Side-chain swaps in an antibody Fv directed at a YCII-related domain

The target was a YCII-related domain-containing protein from Actinomycetota, possibly a single domain of it. The site spanned several β-strands, neighbouring helices and loops, and the C-terminal tail.

Target sequence: MRWSVGFVAEGDPATDAVVTMDEVVELADAVAPLNGIATGGNSTRYGAQIVVEAETREEAIARGRAQFDAAVVKAGLPGYPVVREEAISEFEDMMGEP

Starting Fv: VH: QVQLQESGPGLVKPSETLSLTCTVSGGSISISGIYWGWIRQPPGKGLEWIGSIDYSGSTNYNPSLKSRVTISVDTSKNQFSLKMNSMTAADTAVYYCARLRRRKILALLGYYSYSAGYWGQGTLVTVSS VL: QSALTQPPSVSGAPGQRVAISCTGSSANGLVNIFVHWYQQLPRTAPKLLIYGNYKRPSGVPDRFSGSQSGTSASLVITGLQPEDEADYFCQSFDLSLNAIVFGTGTKVTVL

Predicted structure:
């Protein structure tokens, strides 16, 4: 079962470095092979949504978090704490109509 | 299965107002997260979004057309409508109504998009004297 | 902003692979391009083919796939069929204008 899994990482705007748009572009490139997208920049905040295969929501979040953390390292971003996470199954996304 | 059908005149004189209605069948127009849109296509050219309305009457218009466009909804008739003032030859196009689904890009990221999953057949509107 | 640029045409023989690019600005805060794709057969209404860059609605063959890399999205048709001869449009949403934007369109010709 495919899941769209999202994570938002957020630093302290008073003490942590601003994440530039160029740095978020690196995250975008890192998650693109995972059918992912990235956002954030010009702030202490960045995030991504990625696609994972899993049987349960908990498994999807765990696998997605590992891939998100790896993408953050690959992108060279500061490892800010993840403050939000969500998962939506493909069945939940397709419920009703396109 | 939801179906959409445009109705209205196929010929409009320059400077006059176009009035089109889209009738929705096979489902209710009153659905949260659904928007009812108008999209046009000049012959042999690309697609242009005109505007959208939800069942509460909240509208959103293409900025380039906003000054002359009004979209309205009649939930009791399961219909929504387009009025476009001051028509010119450049407005000659096939006009489609469409059902747009708001797609949240996970609420965490604060972004969304709209996908048009259902389209009417389209109606050609010619602006000619 | 009508910044979604597509090639005017692409062609391929039956059974081949074709790719259609859609290139646009990501200036409104979403870094990756995020698009839906529509197929428009001759003299018909557009049909949603791919949404959310890669997702196929029910009834769309798996020979249609979507991907993206930064500011460029791609629609790929493998095993090209004669019935795939159509116009293809990408479509995005500009958050700053609160506006739906369509790409310039690509005609696929099956040789």
């Amino acid at each position: 079962m495919r899941w769209s899994v999202g994570f938002v990482a957020e630093g302290d705007p008073a003490t942590d470095a601003v994440v530039t748009m160029d740095e978020v572009v690196e995250l975008a490139d890192a998650v693109a092979p995972l059918n992912g997208i990235a956002t954030g920049g010009n702030s202490t905040r960045y995030g991504a949504q990625i696609v994972v295969e899993a049987e349960t929501r908990e498994e999807a979040i765990a696998r997605g978090r590992a891939q998100f953390d790896a993408a953050v390292v690959k992108a060279g971003l500061p490892g800010y704490p993840v403050v939000r996470e969500e998962a939506i199954s493909e069945f939940e996304d397709m419920m009703g109509e396109p | 299965q939801v179906q959409l059908q445009e109705s209205g005149p196929g010929l409009v004189k320059p400077s006059e107002t176009l009035s089109l209605t889209c009738t929705v069948s096979g489902g209710s127009i009153s659905i949260s997260g659904i928007y009812w849109g108008w999209i046009r296509q000049p012959p042999g050219k690309g697609l242009e979004w005109i505007g959208s309305i939800d069942y509460s009457g909240s509208t959103n218009y293409n900025p380039s057309l906003k000054s002359r466009v009004t979209i309205s909804v009649d939930t009791s008739k399961n219909q929504f409508s387009l009025k476009m003032n001051s028509m010119t030859a450049a407005d000659t196009a096939v006009y489609y109504c469409a059902r747009l689904r708001r797609r949240k890009i996970l609420a965490l990221l604060g972004y969304y998009s709209y996908s048009a999953g259902y389209w009417g057949q389209g109606t050609l509107v010619t602006v000619s004297s | 902003q009508s910044a979604l640029t597509q090639p005017p045409s692409v062609s391929g023989a039956p059974g081949q692979r074709v790719a259609i690019s859609c290139t646009g600005s990501s200036a409104n805060g979403l870094v990756n391009i995020f698009v839906h794709w529509y197929q428009q057969l001759p003299r018909t209404a557009p049909k949603l083919l791919i949404y959310g860059n890669y997702k196929r609605p029910s009834g769309v063959p798996d020979r249609f796939s979507g991907s993206q890399s930064g500011t460029s999205a791609s629609l790929v048709i493998t095993g090209l069929q004669p019935e795939d001869e159509a116009d293809y449009f990408c479509q995005s949403f500009d958050l700053s204008l609160n506006a739906i934007v369509f790409g310039t369109g690509t005609k696929v010709t099956v040789l």

Binder residues are marked HC (heavy chain) or LC (light chain) and numbered sequentially along each chain; unmarked residues belong to the target. All structures and binding outcomes were computed, not measured. Each step modified the best design so far, called the template.

In step 1, HC A107→I in CDR-H3 was predicted to improve binding. Alanine had offered only a backbone hydrogen bond to E86. Isoleucine bonded to R84 instead and lay against G6, V8, I37, A38, T39, A48 and Q49, while HC K104 gained a salt bridge to E86. The larger side chain probably suited this mostly nonpolar strand surface, and the variant became the template.

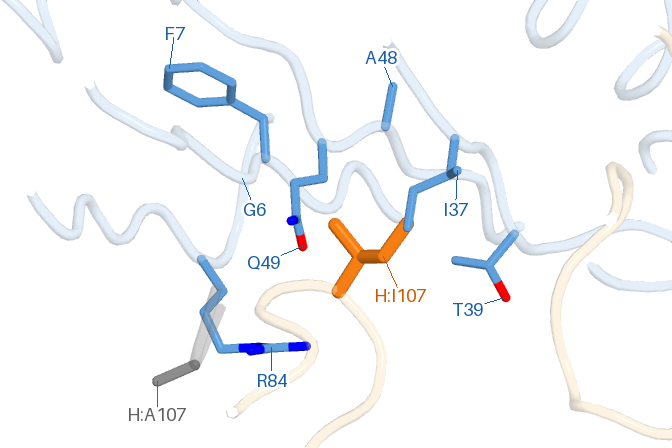
HC A107→I near G6, I37, T39, Q49 and R84, with the old side chain overlaid in gray, the new one in orange and target residues in blue. In every panel, a dashed line is a polar contact in that particular model; a bond that most other predictions lack is treated as absent in the text.

The HC I107→V mutant of step 2 was expected to bind less tightly than the template. Valine left the patch that isoleucine had covered, touching I88 and bonding to E86 through its backbone, and the HC K104 salt bridge disappeared. Losing a single carbon apparently let the loop shift.

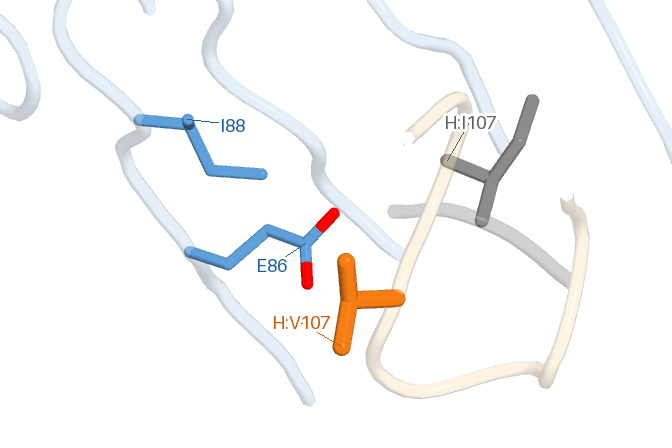
HC I107→V near E86 and I88, with the old binder overlaid on the new pose.

Given HC L106→P in step 3, the model expected greatly diminished binding. Leucine had contacted S4, V5, G6, Q49, E86 and I88, with backbone hydrogen bonds to Q49 and R84. Proline lost those bonds along with V5 and G6. Its restrictive ring and missing amide hydrogen probably hindered pairing with the strands.

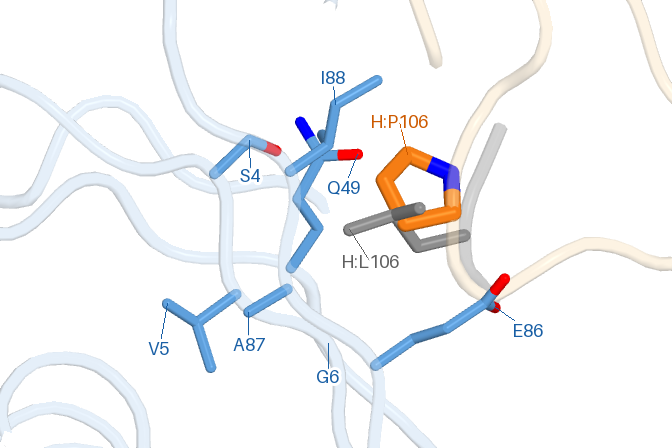
HC L106→P with S4, V5, G6, Q49, E86 and I88.

Step 4 produced the LC I33→L/F34→L variant, which was predicted to bind better. In CDR-L1, LC F34 had rested on I37 and LC I33 had grazed it, whereas neither leucine held a steady contact. HC R101 gained a hydrogen bond to the G96 backbone as HC R103 lost one to E97. These contacts did not clearly explain the gain, and neither swap could be credited alone. Both were carried forward.

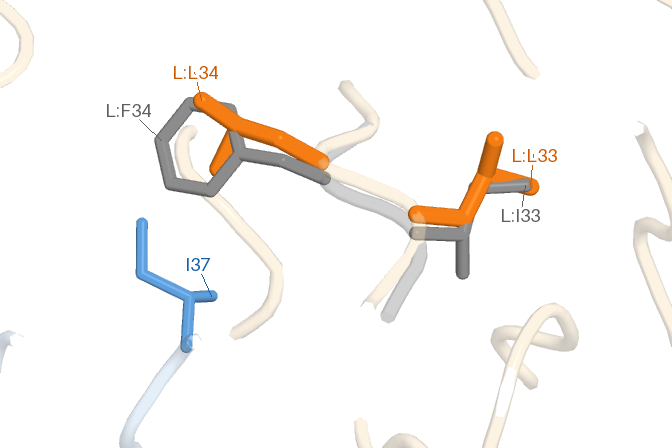
LC I33→L/F34→L beside I37.

When HC I107→V was tried on this new template in step 5, the computed verdict was severe impairment. This time valine stayed on the patch, retaining G6, V8, T39, A48 and Q49, but it did not reach I37, A38 or G47. Incomplete coverage seemed costly even when the residue remained in place.

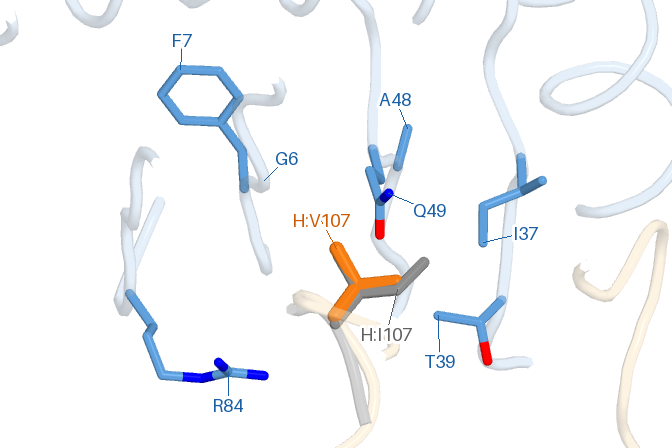
HC I107→V with G6, I37, T39, A48, Q49 and R84.

Introduced in step 6, HC K104→T/L106→R greatly impaired predicted binding. The variant could not be placed reliably on the target, so its contacts were unknown. Threonine removed the charge that had paired with E86, and arginine put a charge where leucine had been closely packed. Either could have been responsible.

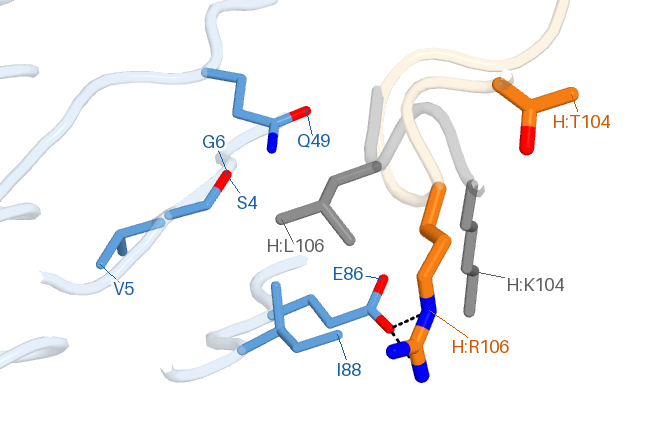
HC K104→T/L106→R with S4, G6, Q49, E86 and I88.

The HC L109→P mutant of step 7 was expected to bind more tightly than the template, and replaced it. Both residues leaned on R84, and the only change elsewhere was loss of the bond from HC R101 to G96, so the contacts did not explain the gain. Proline may have stiffened CDR-H3 at a position that, unlike HC 106, made no backbone bond to the target.

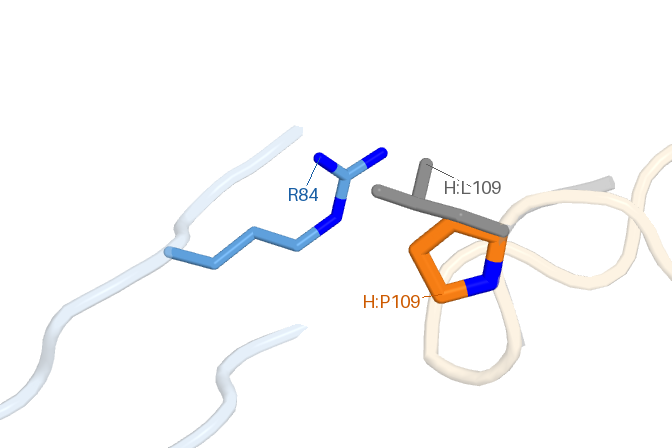
HC L109→P beside R84.

With LC K55→N in step 8, the model expected improved binding. This CDR-L2 lysine had formed a salt bridge with D93, whereas asparagine merely brushed M95. However, HC R101 moved from G96 to M94, and HC R103 and LC Y51 gained hydrogen bonds to the backbones of M94 and G96, respectively. A better-seated tail may have outweighed the lost ion pair. The swap joined the template.

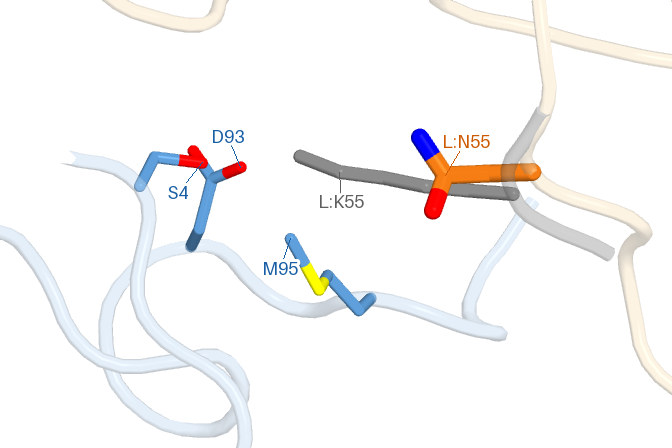
LC K55→N with S4, D93 and M95.

As for the LC Y51→F variant of step 9, it was predicted to bind about as well as the template. The framework ring still lay on M95, but the hydrogen bonds to the M94 and G96 backbones went with the hydroxyl. They evidently added little, perhaps because water could replace them. Tyrosine was retained.

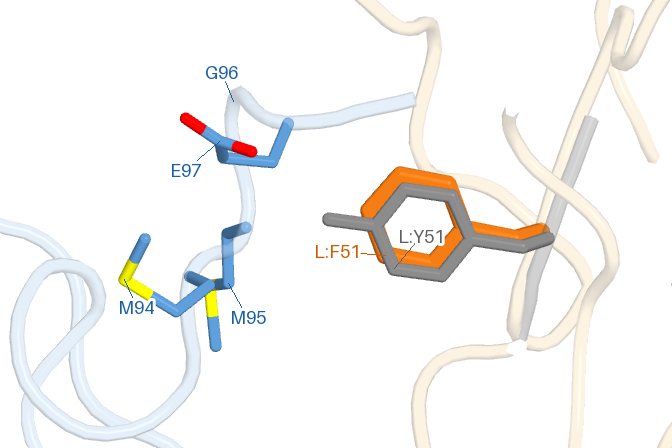
LC Y51→F with M94, M95, G96 and E97.

For HC G117→V in step 10, the computed verdict was impairment. Glycine, near the base of CDR-H3, had skimmed P98, while valine made no lasting contact. HC R103 lost its hydrogen bonds to the D93, M94 and E97 backbones, although HC R101 picked up D93. The added bulk may have disturbed how the loop met the tail.

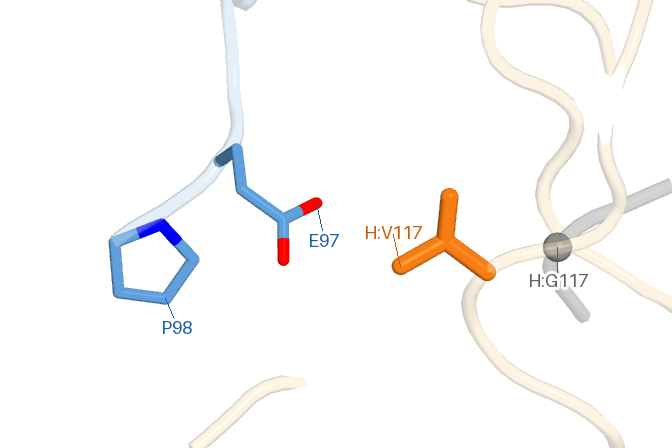
HC G117→V near E97 and P98.

In step 11, HC L106→F was predicted to impair binding severely. Phenylalanine kept V5, G6 and E86 but gave up S4, Q49, I88 and the backbone bonds to Q49 and R84. Hydrophobicity alone was thus insufficient, and the rigid ring probably could not settle where leucine had.

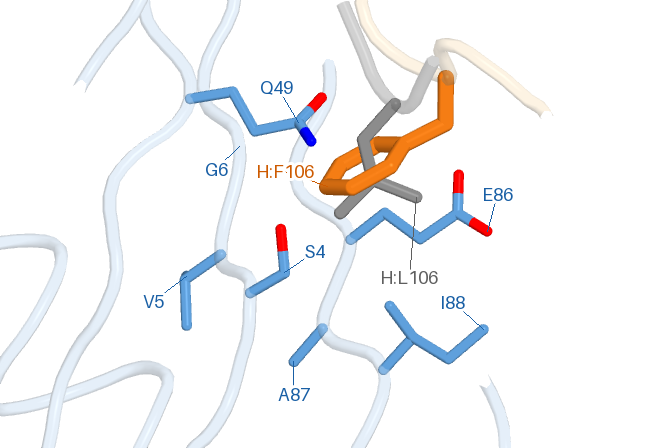
HC L106→F with S4, V5, G6, Q49, E86 and I88.

The LC L33→M mutant of step 12 was expected to bind much as the template did. Both side chains made only glancing contact with I37, consistent with a peripheral position that tolerated similar nonpolar residues. Leucine stayed.

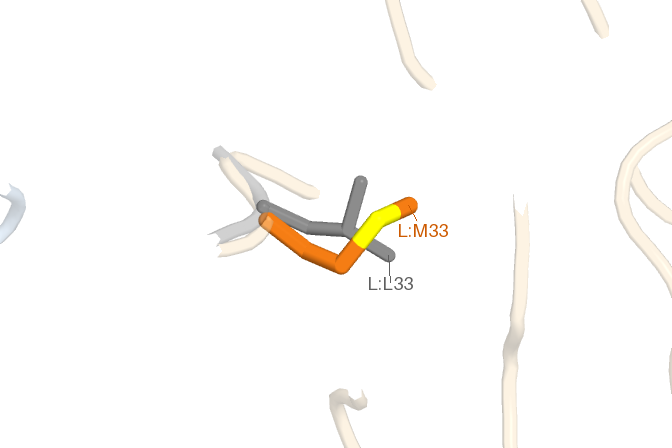
LC L33→M, with no target residue near enough to be drawn.

Given LC V31→L in step 13, the model expected diminished binding. This CDR-L1 valine had sat between V24 and V25 on a helix and A38 and T39 on a strand. Leucine preserved the main-chain hydrogen bond with A38 but traded packing against V25 and A38 for M21 and G40. The compact valine probably fitted this junction better.

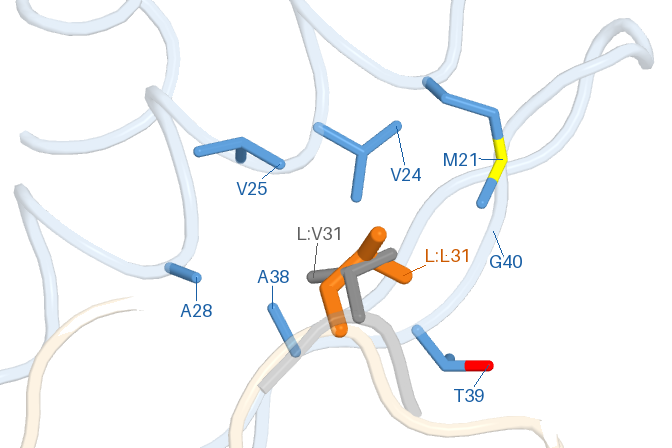
LC V31→L with M21, V24, V25, A38, T39 and G40.

Step 14 produced the HC R99→K/LC S58→Y variant, which was predicted to bind worse. Lysine lost the arginine's faint contact with P98. Tyrosine kept the serine's main-chain bond with G96, packed against that residue and added a hydrogen bond to the M95 backbone. The contacts did not account for the decline, and the two swaps were not tested separately.

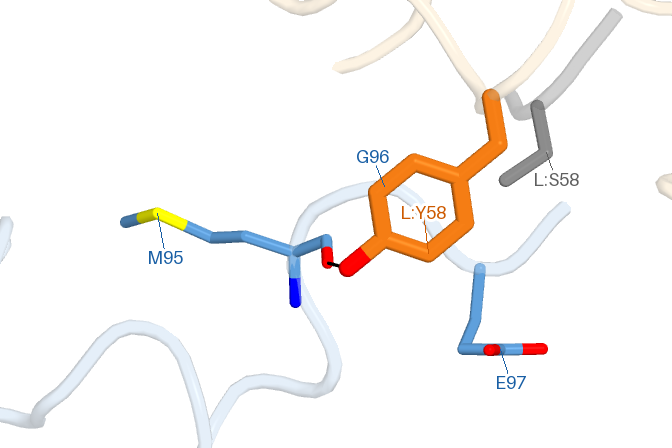
LC S58→Y with M95, G96 and E97.

When HC Y35→S/I107→V was introduced in step 15, the computed verdict was impairment. Neither residue at HC 35, in CDR-H1, engaged the target steadily. Valine again fell short of I37, A38 and G47, and LC G29 lost its backbone bond to T39. The earlier valine results suggested that this swap could suffice to explain the loss.

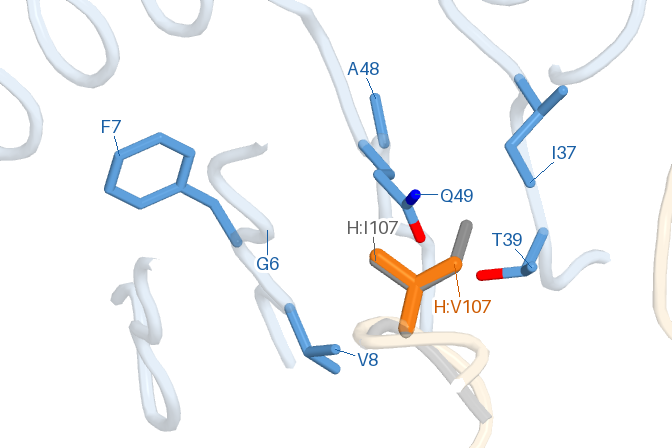
HC I107→V with G6, V8, I37, T39, A48 and Q49.

In step 16, the reversion HC I107→A weakened predicted binding. Alanine made a backbone bond to T39 but touched only T39, A48 and Q49, and neighbouring HC L106 lost its bond to R84. As with valine, the side chain appeared too small to span the patch.

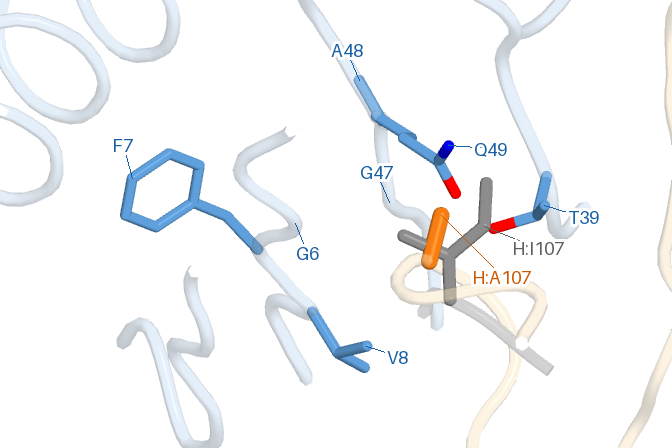
HC I107→A with G6, V8, T39, G47, A48 and Q49.

The HC R101→Y/LC S26→Y mutant of step 17 was expected to bind less tightly than the template. HC Y101 lay on G96 and E97 rather than M94, and LC Y26 firmed up a marginal contact with M21. HC R103 exchanged bonds to the M94 and E97 backbones for salt bridges with D93 and E97, while LC L48 lost P98. A rearranged tail may have been the cause, though neither swap was isolated.

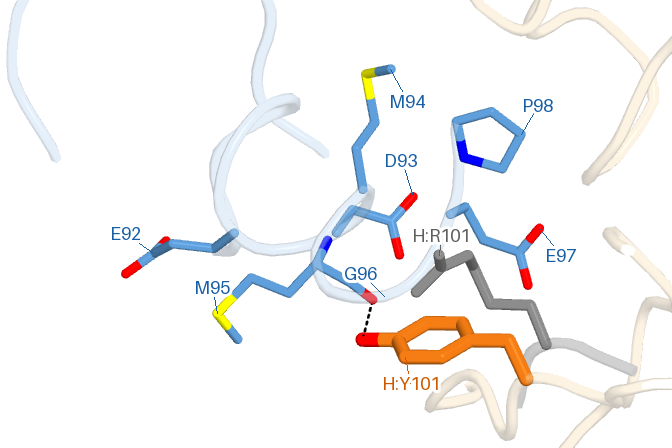
HC R101→Y beside target residues E92 through P98.

With HC I107→H/LC Y54→N in step 18, the model expected greatly diminished binding. No dependable bound structure emerged. Histidine put a polar ring in place of the well-packed isoleucine, and asparagine removed the CDR-L2 ring that had rested on N35 and V51. Their separate contributions remained unknown.

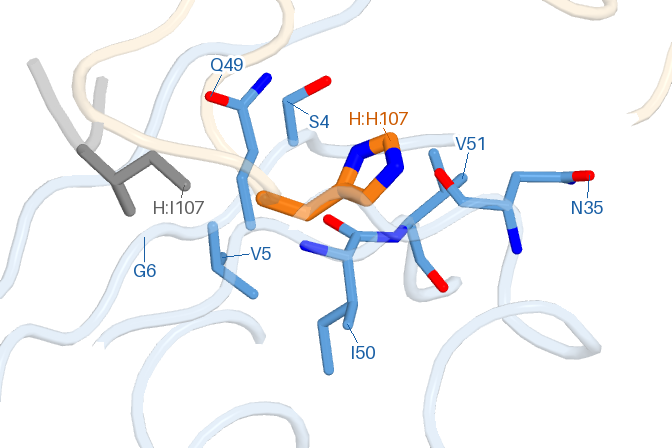
HC I107→H overlaid on the earlier design's pose, with S4, G6, N35, Q49 and V51.

The best design was the template established in step 8, carrying HC A107→I/L109→P and LC I33→L/F34→L/K55→N. It was predicted to bind far better than the starting Fv, and its interface was modelled with confidence.

Final Fv: VH: QVQLQESGPGLVKPSETLSLTCTVSGGSISISGIYWGWIRQPPGKGLEWIGSIDYSGSTNYNPSLKSRVTISVDTSKNQFSLKMNSMTAADTAVYYCARLRRRKILILPGYYSYSAGYWGQGTLVTVSS VL: QSALTQPPSVSGAPGQRVAISCTGSSANGLVNLLVHWYQQLPRTAPKLLIYGNYNRPSGVPDRFSGSQSGTSASLVITGLQPEDEADYFCQSFDLSLNAIVFGTGTKVTVL

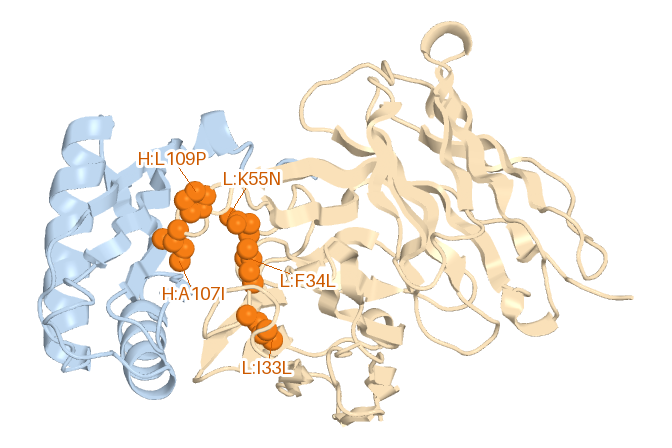
The final complex, with the target in pale blue, the binder in pale orange and side chains that differ from the start as orange spheres.

Overall, the predictions favored a binder that laid two aliphatic CDR-H3 side chains across the target's strands. HC 107 did best as isoleucine, reaching from G6 and V8 to I37 and A48, and HC 106 as leucine, with its backbone bonded to Q49 and R84. Beside them, HC K104 paired with E86 and proline was preferred at HC 109. On the light chain, a compact valine suited LC 31, while LC N32 bonded to the G36 and A38 backbones and LC Y54 covered N35 and V51. The leucine pair at LC 33 and 34 was also favored. The tail was held largely through its backbone, by HC R103 and LC S58, and the model preferred neutral asparagine to lysine at LC 55 while accepting either tyrosine or phenylalanine at LC 51.

The predictions disfavored smaller residues at HC 107, proline or phenylalanine at HC 106, and added bulk at LC 31 or HC 117. Polar or charged replacements at HC 106 and 107 also fared badly, though only alongside other swaps. Close fit on the strands appeared to matter more than extra salt bridges or hydrogen bonds to the tail.